The target is a DUF4124 domain-containing protein from Xanthomonadales.

Target sequence (possibly a single domain of the protein): MQTLFAIALALNVSLPGATYKCRDAQGNWTAQACISAAPLPESDYIRQQRLRQAVYKQRRDVRDRLSMYCFRQDTRGSLYDCVDQQMLAYDIINQLAKQLGPISPNSAKLAGCMAENLDARSQATDYRRTMECYFLR

Starting nanobody (numbered sequentially, not by an antibody scheme): QVQLVESGGGLVQAGGSLRLSCAASGILVSASTVAWYRQDPGKQRALVARILLNGGTQYDDSVKGRFTISRDNAKNTVHLQMNSLKPEDTAVYYCNASYLFEVEEYWGQGTQVTVSS

Predicted complex (target, then binder):
């Protein structure tokens, strides 16, 4: 019977419950990166993690506003169909914004389309109408 | 590279006015949410005014009716008109911007506003 203990010693790895990780050159956490002589700056990893958490929170906040917007619309479909269609449009527009970049004149067009389709009561943007504004005008 | 440069700060007597300017490069103010923050010594930065993509504005209660934020898209600049200044308005004022939905924020270097009694 081979033991997990003998395998761990041969590979020079810690047993379960002991974890230590370092960031590699791409900023990913790996145990392999702990062998590197020049560890990555902790601030880049922390900044990226903070940005990822902020994106997740923003998306949730957008969905919450769209839920209120869709509820007031009294749509023939279910509330979830309205919200899901708006969230799909939101995701498409986010990808478009990243491709355009912060200095493109088309970014100003997109911002104008968003501004035209803001519902004052819910503070939600109608992202489907924003897509129509940007792509069809 | 995004850069925000504030100007227009200085020393002014109570009751006076200042106009702060935030000149942007590497980012369009017409595609951005732009804000002014203030920082008192030893404190975190606090929101003073914000202008949204739709042109809507938000103000801290202490400055409503006295301060006005505006956007000049042609000059790619945002302004803070500060009227009826009080000694408690003394702070370093920072310009802040974010592009469309993106969560990353950009900050200027700050400009000192000092209001003497």
């Amino acid at each position: 019977m081979q033991t997990l203990f003998a395998i761990a010693l041969a590979l020079n790895v810690s047993l379960p419950g002991a974890t230590y990780k370092c960031r590699d050159a791409q900023g990913n956490w790996t145990a392999q990166a702990c062998i590197s002589a020049a560890p990555l700056p902790e601030s880049d990893y922390i900044r990226q993690q903070r940005l990822r958490q902020a994106v997740y929170k923003q998306r949730r906040d957008v969905r919450d506003r769209l839920s209120m917007y869709c509820f007031r619309q009294d749509t023939r479909g279910s509330l979830y169909d309205c919200v899901d269609q708006q969230m799909l449009a939101y995701d498409i527009i986010n990808q478009l914004a990243k491709q355009l970049g912060p200095i493109s004149p088309n970014s100003a067009k997109l911002a104008g389309c968003m501004a035209e389709n803001l519902d004052a009561r819910s503070q939600a943007t109608d992202y489907r109408r924003t897509m129509e504004c940007y792509f069809l005008r | 590279q995004v850069q925000l440069v504030e100007s227009g700060g200085g020393l002014v007597q109570a009751g006076g006015s200042l106009r702060l300017s935030c000149a942007a490069s590497g980012i369009l103010v017409s595609a951005s949410t732009v804000a002014w923050y203030r920082q008192d010594p030893g404190k975190q930065r606090a929101l003073v005014a914000r202008i949204l993509l739709n042109g809507g504005t938000q103000y801290d209660d202490s400055v409503k009716g006295r301060f006005t934020i505006s956007r000049d898209n042609a000059k790619n600049t945002v302004h803070l008109q500060m009227n009826s200044l009080k000694p408690e308005d003394t702070a370093v004022y920072y310009c802040n911007a974010s592009y469309l939905f993106e969560v990353e924020e950009y900050w200027g270097q700050g400009t000192q506003v000092t209001v003497s009694s």

All structures and binding outcomes described here are predictions, with no experimental measurement behind them.

The first mutant combines N54L and L100A. In the starting nanobody, which serves as the initial working design, Asn54 of CDR2 rests against target Ala115, and Leu100 of CDR3 against target Ala97, Leu110 and Ala111. Upon these mutations, the complex is predicted to form far less readily. No reliable binding arrangement emerges. Shortening the leucine may leave a hydrophobic patch uncovered, but the two effects cannot be separated.

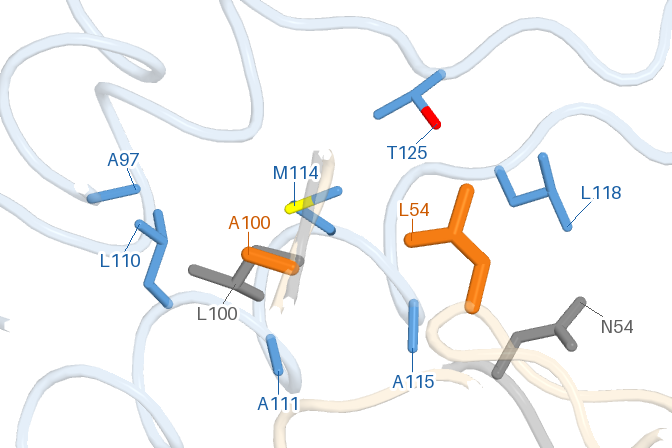
L100A and N54L laid onto the earlier pose, with old side chains in gray, new ones in orange and target residues, including Ala97, Leu110, Ala111 and Ala115, in blue. Throughout, dashed lines are the polar contacts of just the one model drawn; the text follows the consensus of the predictions, so the two can differ.

Y99I replaces a CDR3 tyrosine that lies against target Ala97, Gly101, Pro102 and Ser107, hydrogen bonding to Ser107 and to the backbone of Ala97 and Gly101. If tested, this mutant should come out far behind the working design. The modelled nanobody finds no dependable placement, probably because isoleucine has neither the reach of the ring nor its hydroxyl.

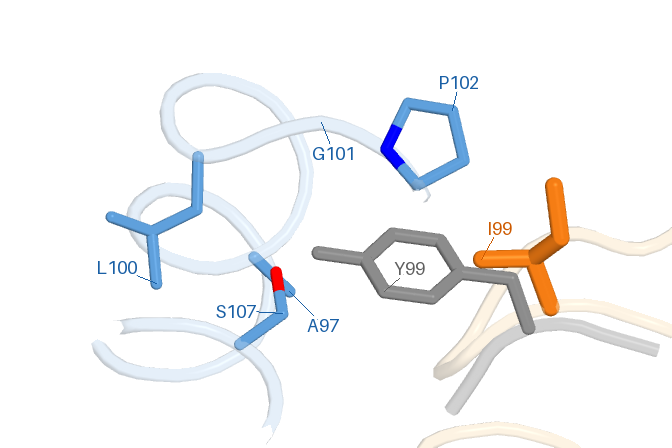
Y99I with target Ala97, Leu100, Gly101, Pro102 and Ser107.

N54F puts an aromatic ring in place of the CDR2 asparagine that meets target Ala115. It would seem that this leaves predicted affinity much lower. Phe54 reaches target Leu118 as well as Ala115, while binder Val103 loses contact with target Gln58. The bulkier residue may tilt the nanobody, so that a local gain comes at a cost elsewhere.

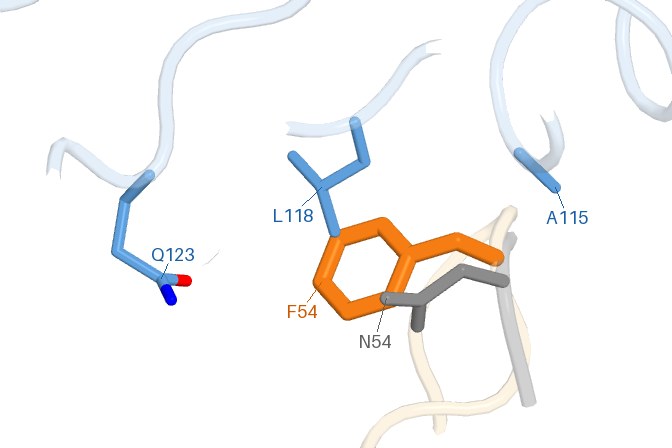
N54F with target Ala115, Leu118 and Gln123.

G26S alters a CDR1 glycine that only grazes target Pro102 and Ile103. In terms of predicted binding, it puts the nanobody on par with the working design, and it is not retained. The serine is just as peripheral, which suggests that a small side chain fits here without adding anything.

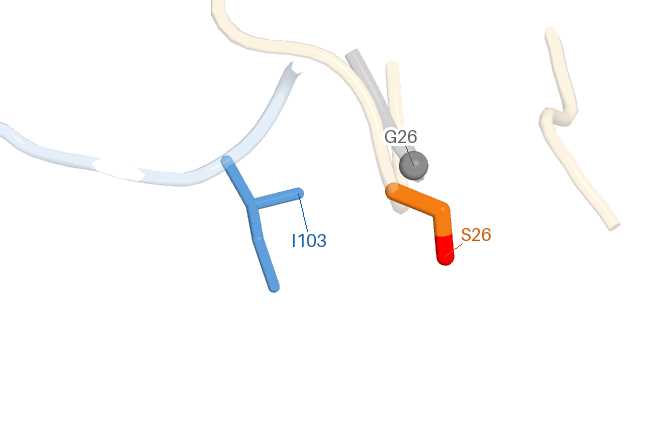
G26S with target Ile103.

Y99D substitutes an acid for the binder tyrosine that bonds to target Ala97, Gly101 and Ser107. Upon this mutation, the complex is expected to form far less readily, and no convincing bound structure is obtained. Aspartate is short, costly to bury and, when charged, unable to donate a side-chain hydrogen bond, so it is probably a poor partner for this stretch of target backbone.

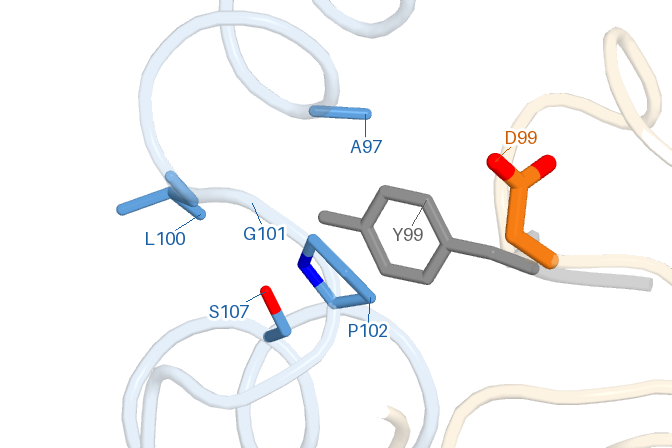
Y99D laid onto the earlier pose, with target Ala97, Gly101, Pro102 and Ser107.

The next mutant pairs L28R with Y99G. Leu28 of CDR1 leans on target Ile103 and shares a main-chain hydrogen bond with target Pro102, a residue that binder Tyr99 also contacts. If tested, the pair should fall far behind the working design. The nanobody shifts, and Arg28 keeps the main-chain bond, adds bonds to the backbone of target Ile103 and Ser104, and extends to Pro105. Binder Phe101 and Glu104 pick up target Ala97 and Leu51, respectively, but Gly99 makes no lasting contact. Given the other substitutions at position 99, losing the tyrosine plausibly outweighs these gains, although the arginine may share the blame.

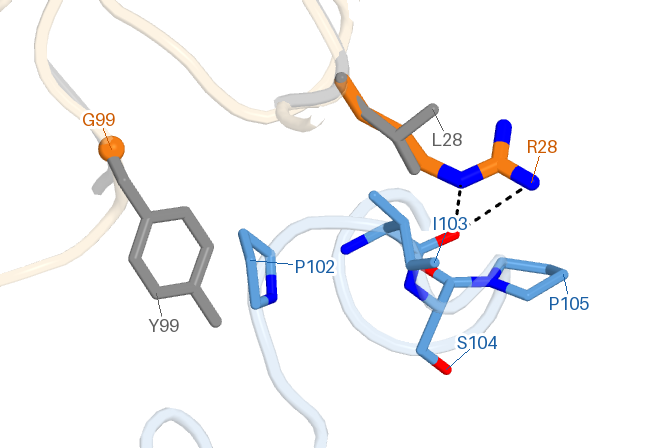
L28R and Y99G, with the old binder laid onto the new pose beside target Pro102, Ile103, Ser104 and Pro105.

L28Y changes only the CDR1 leucine beside target Ile103. The mutation appears to leave computed affinity much lower. Tyr28 preserves the bond to target Pro102, bonds to the Ile103 backbone and touches Ser104, but binder Tyr99 loses its hydrogen bond to target Ser107. Accommodating the ring in CDR1 may disturb the seating of CDR3.

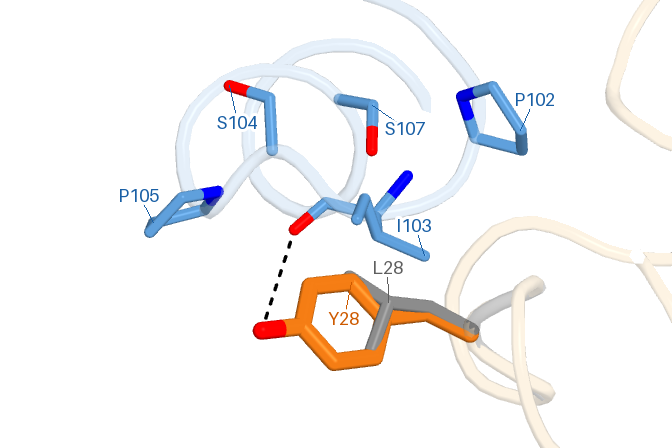
L28Y, with the old binder laid onto the new pose beside target Pro102, Ile103, Ser104 and Ser107.

I27F and F101A are introduced together. Ile27 of CDR1 sits against target Pro102, while Phe101 of CDR3 nestles among target Tyr90, Ile93, Asn94 and Met114 and bonds through its backbone to target Gln58. For binding, the pair is predicted to make the nanobody far inferior to the working design. The complex cannot be modelled with confidence. Emptying the phenylalanine's pocket is a likely cause, but an aromatic residue at position 27 could also do harm.

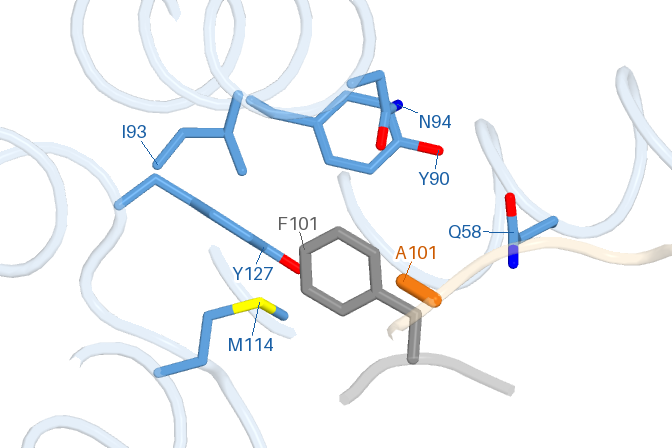
F101A with target Gln58, Tyr90, Ile93, Asn94, Met114 and Tyr127.

E102D shortens a CDR3 glutamate that only brushes target Lys98. Upon this mutation, the complex is predicted to form more readily, and the mutant becomes the working design. Asp102 has equally little contact with the lysine, but neighbouring binder Phe101 now also meets target Ala97. Since the charge is unchanged, the benefit may be indirect, arising from how the loop settles.

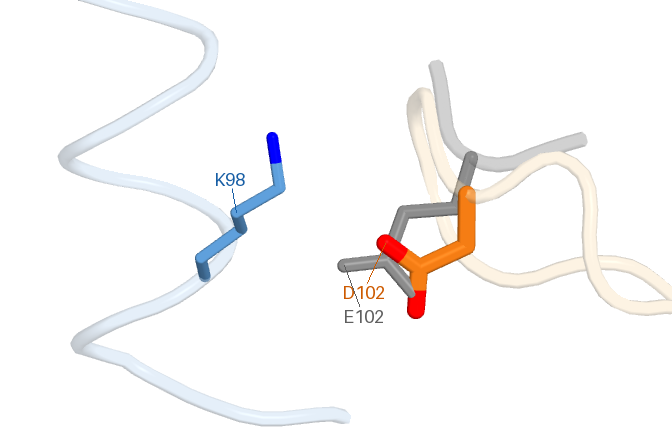
E102D with target Lys98.

On this background, L28F replaces the binder leucine that contacts target Pro102 and Ile103. If tested, it should come out behind the working design. Phe28 keeps the main-chain bond and adds contact with target Ser104, yet the bond from binder Tyr99 to target Ser107 disappears again. That both tyrosine and phenylalanine have this effect points to the bulk of the ring as the cause.

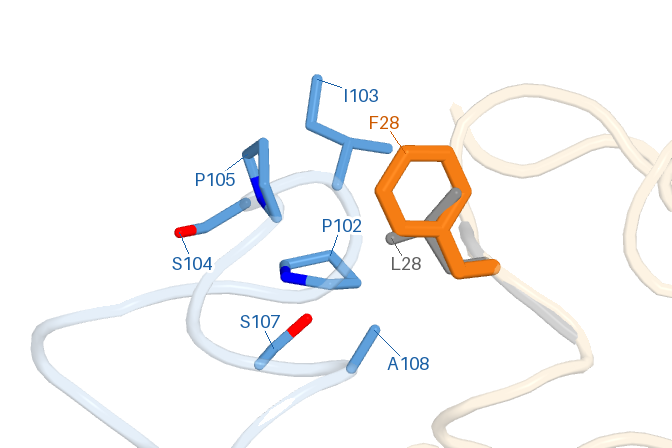
L28F with target Pro102, Ile103, Ser104 and Ser107.

L100I exchanges the CDR3 leucine, which in the working design touches target Ala97 and Ala111, for its isomer. It would seem that this leaves predicted affinity higher, and the mutation is carried forward with E102D. Ile100 retains target Ala97 and, in this model, trades Ala111 for Leu110 and Met114. Branching closer to the backbone probably fits the nonpolar surface between these target helices better, with no change in size.

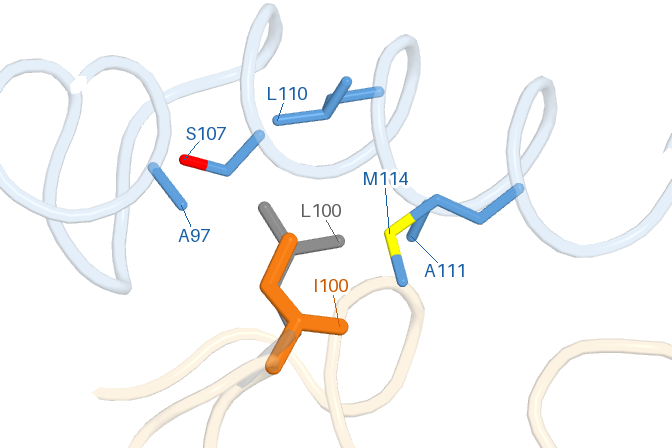
L100I with target Ala97, Ser107, Leu110, Ala111 and Met114.

I27Y enlarges the CDR1 residue lying against target Pro102. In terms of modelled binding, it makes the nanobody far inferior to the working design. Tyr27 still meets the proline but gains no new partner, and binder Tyr99 loses its bond to target Ser107. As at position 28, a ring in CDR1 seems to unsettle the CDR3 tyrosine.

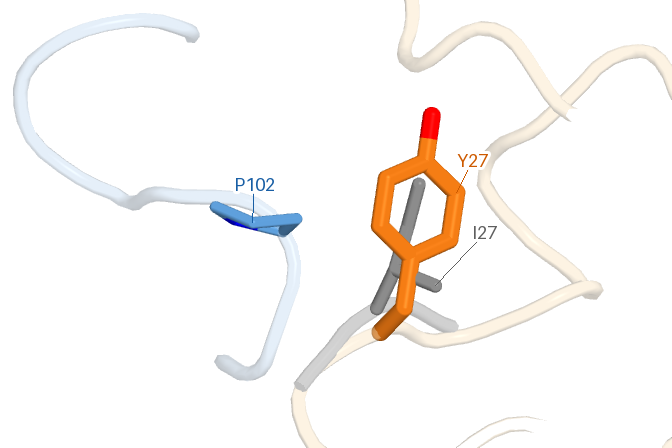
I27Y, with the old binder laid onto the new pose beside target Pro102.

S98K places a positive charge at a CDR3 position that has no persistent contact with the target. Upon this mutation, the complex is expected to form about as readily, and the working design is unchanged. Lys98 merely skims target Gln58, apparently too lightly to matter.

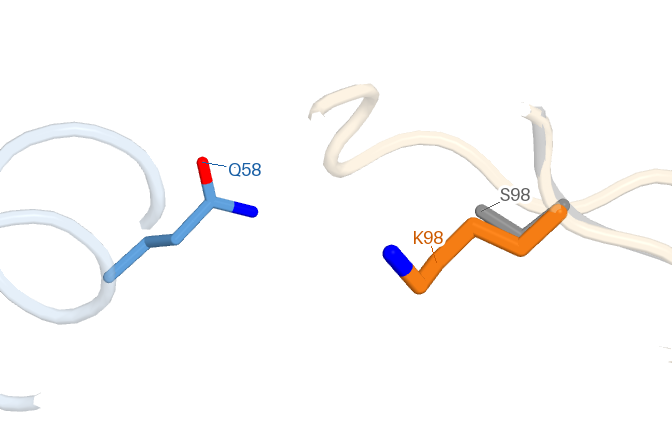
S98K with target Gln58.

S32N modifies a CDR1 serine that likewise makes no stable target contact. If tested, it should finish far behind the working design. Asn32 does not engage the target either, so the contacts do not explain the result. An effect on the loop's own shape is one possibility.

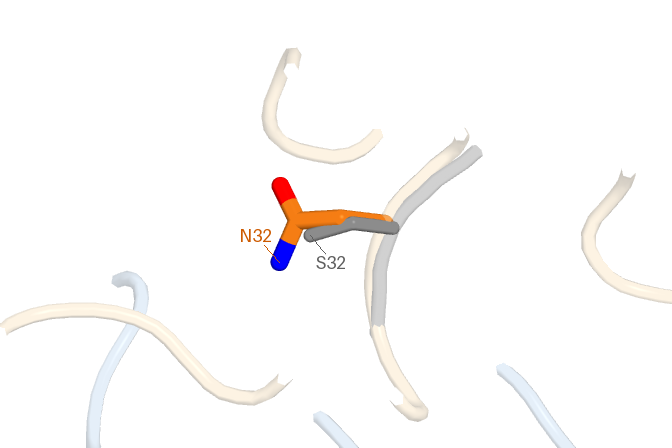
S32N, with no target residue near enough to be drawn.

S30A and A31M alter adjacent CDR1 residues, of which Ser30 lightly touches target Ala108 and Ala111, and Ala31 sits against target Ser107. Together they appear to leave predicted affinity much lower, and no well-defined complex results. Methionine may be too large for the space beside Ser107, although loss of the serine hydroxyl could also contribute.

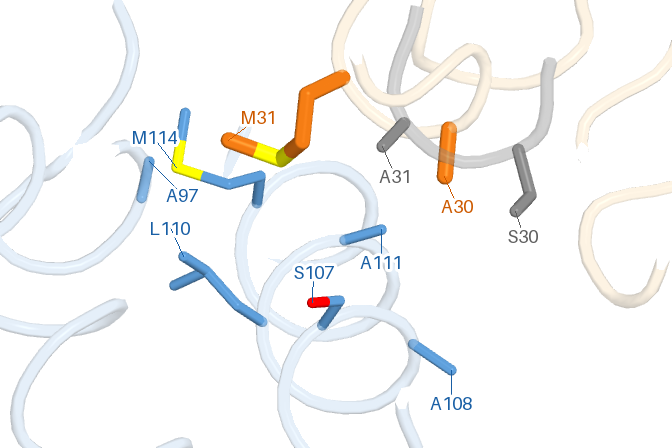
A31M and S30A with target Ser107, Ala108, Ala111 and neighbouring residues.

S98K is next combined with E105S, both at CDR3 positions without sustained target contact. For binding, the pair is predicted to make the nanobody superior to the working design, and both mutations are kept. Neither new residue holds a contact with the target, so the interface offers no direct explanation. Because S98K alone makes little difference, the gain seems to require E105S, either by itself or in concert with the lysine, perhaps through the loop's charge or conformation.

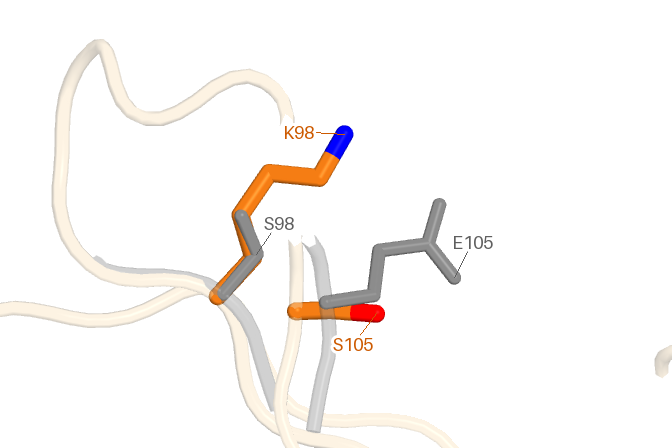
S98K and E105S, with no target residue near enough to be drawn.

Y99W puts a larger aromatic in place of the binder tyrosine that bonds to target Ser107 and the backbone of Ala97 and Gly101. Upon this mutation, the complex is predicted to form far less readily. Trp99 still covers target Ala97, Gly101 and Pro102 but makes none of those hydrogen bonds. Binder Leu53 gains target Ala115, while binder Ile27, Ala31 and Ile100 part from target Pro102, Ser107 and Ala97, respectively. Aromatic character alone thus seems insufficient, and the site probably depends on both the dimensions and the hydroxyl of tyrosine.

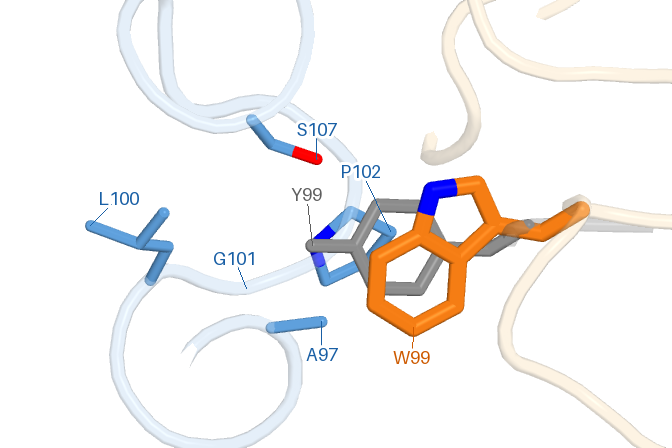
Y99W with target Ala97, Leu100, Gly101, Pro102 and Ser107.

The best design overall carries S98K, L100I, E102D and E105S, all in CDR3, and is predicted to bind far better than the starting nanobody.

Final sequence: QVQLVESGGGLVQAGGSLRLSCAASGILVSASTVAWYRQDPGKQRALVARILLNGGTQYDDSVKGRFTISRDNAKNTVHLQMNSLKPEDTAVYYCNAKYIFDVESYWGQGTQVTVSS

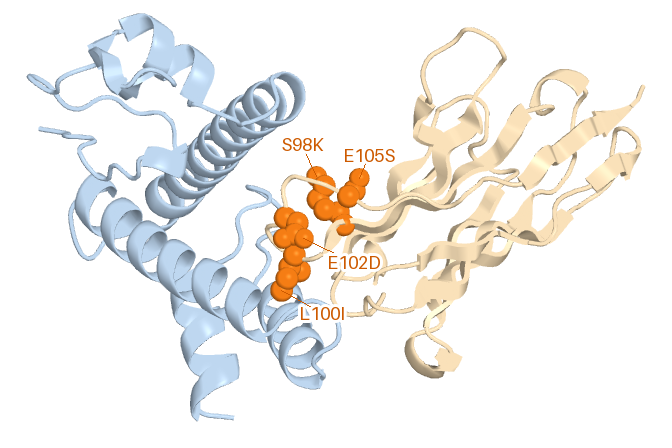
The whole final complex, with the target in pale blue, the binder in pale orange and the side chains that differ from the start as orange spheres.

Against this target, the predictions favor an interface built around three consecutive CDR3 residues. Position 99 calls for tyrosine, which bonds to target Ser107 and the backbone of Ala97 and Gly101. Position 100 suits a branched hydrophobic residue, isoleucine more than leucine, which in the final complex covers target Ala97, Leu110, Ala111 and Met114. Binder Phe101 fills a pocket formed by target Tyr90, Ile93, Asn94, Ala97, Met114 and Tyr127, and a large aromatic probably belongs there, though it is never varied alone. Binder Val103 and Glu104, neither of them mutated, extend the interface, the first against target Ala54, Val55 and Gln58 and the second through a salt bridge to target Arg47. Nearby in the binder, Asp102 and the pairing of Lys98 with Ser105 are favored despite little or no direct contact.

Around this core, the predictions favor keeping the binder's aliphatic Ile27 and Leu28 at the target loop containing Pro102 and Ile103, its small residues at positions 30 to 32, and Asn54 beside target Ala115. They argue against replacing Tyr99 and against aromatic rings at binder positions 27, 28 and 54, where any contacts gained locally come with the loss of a CDR3 interaction.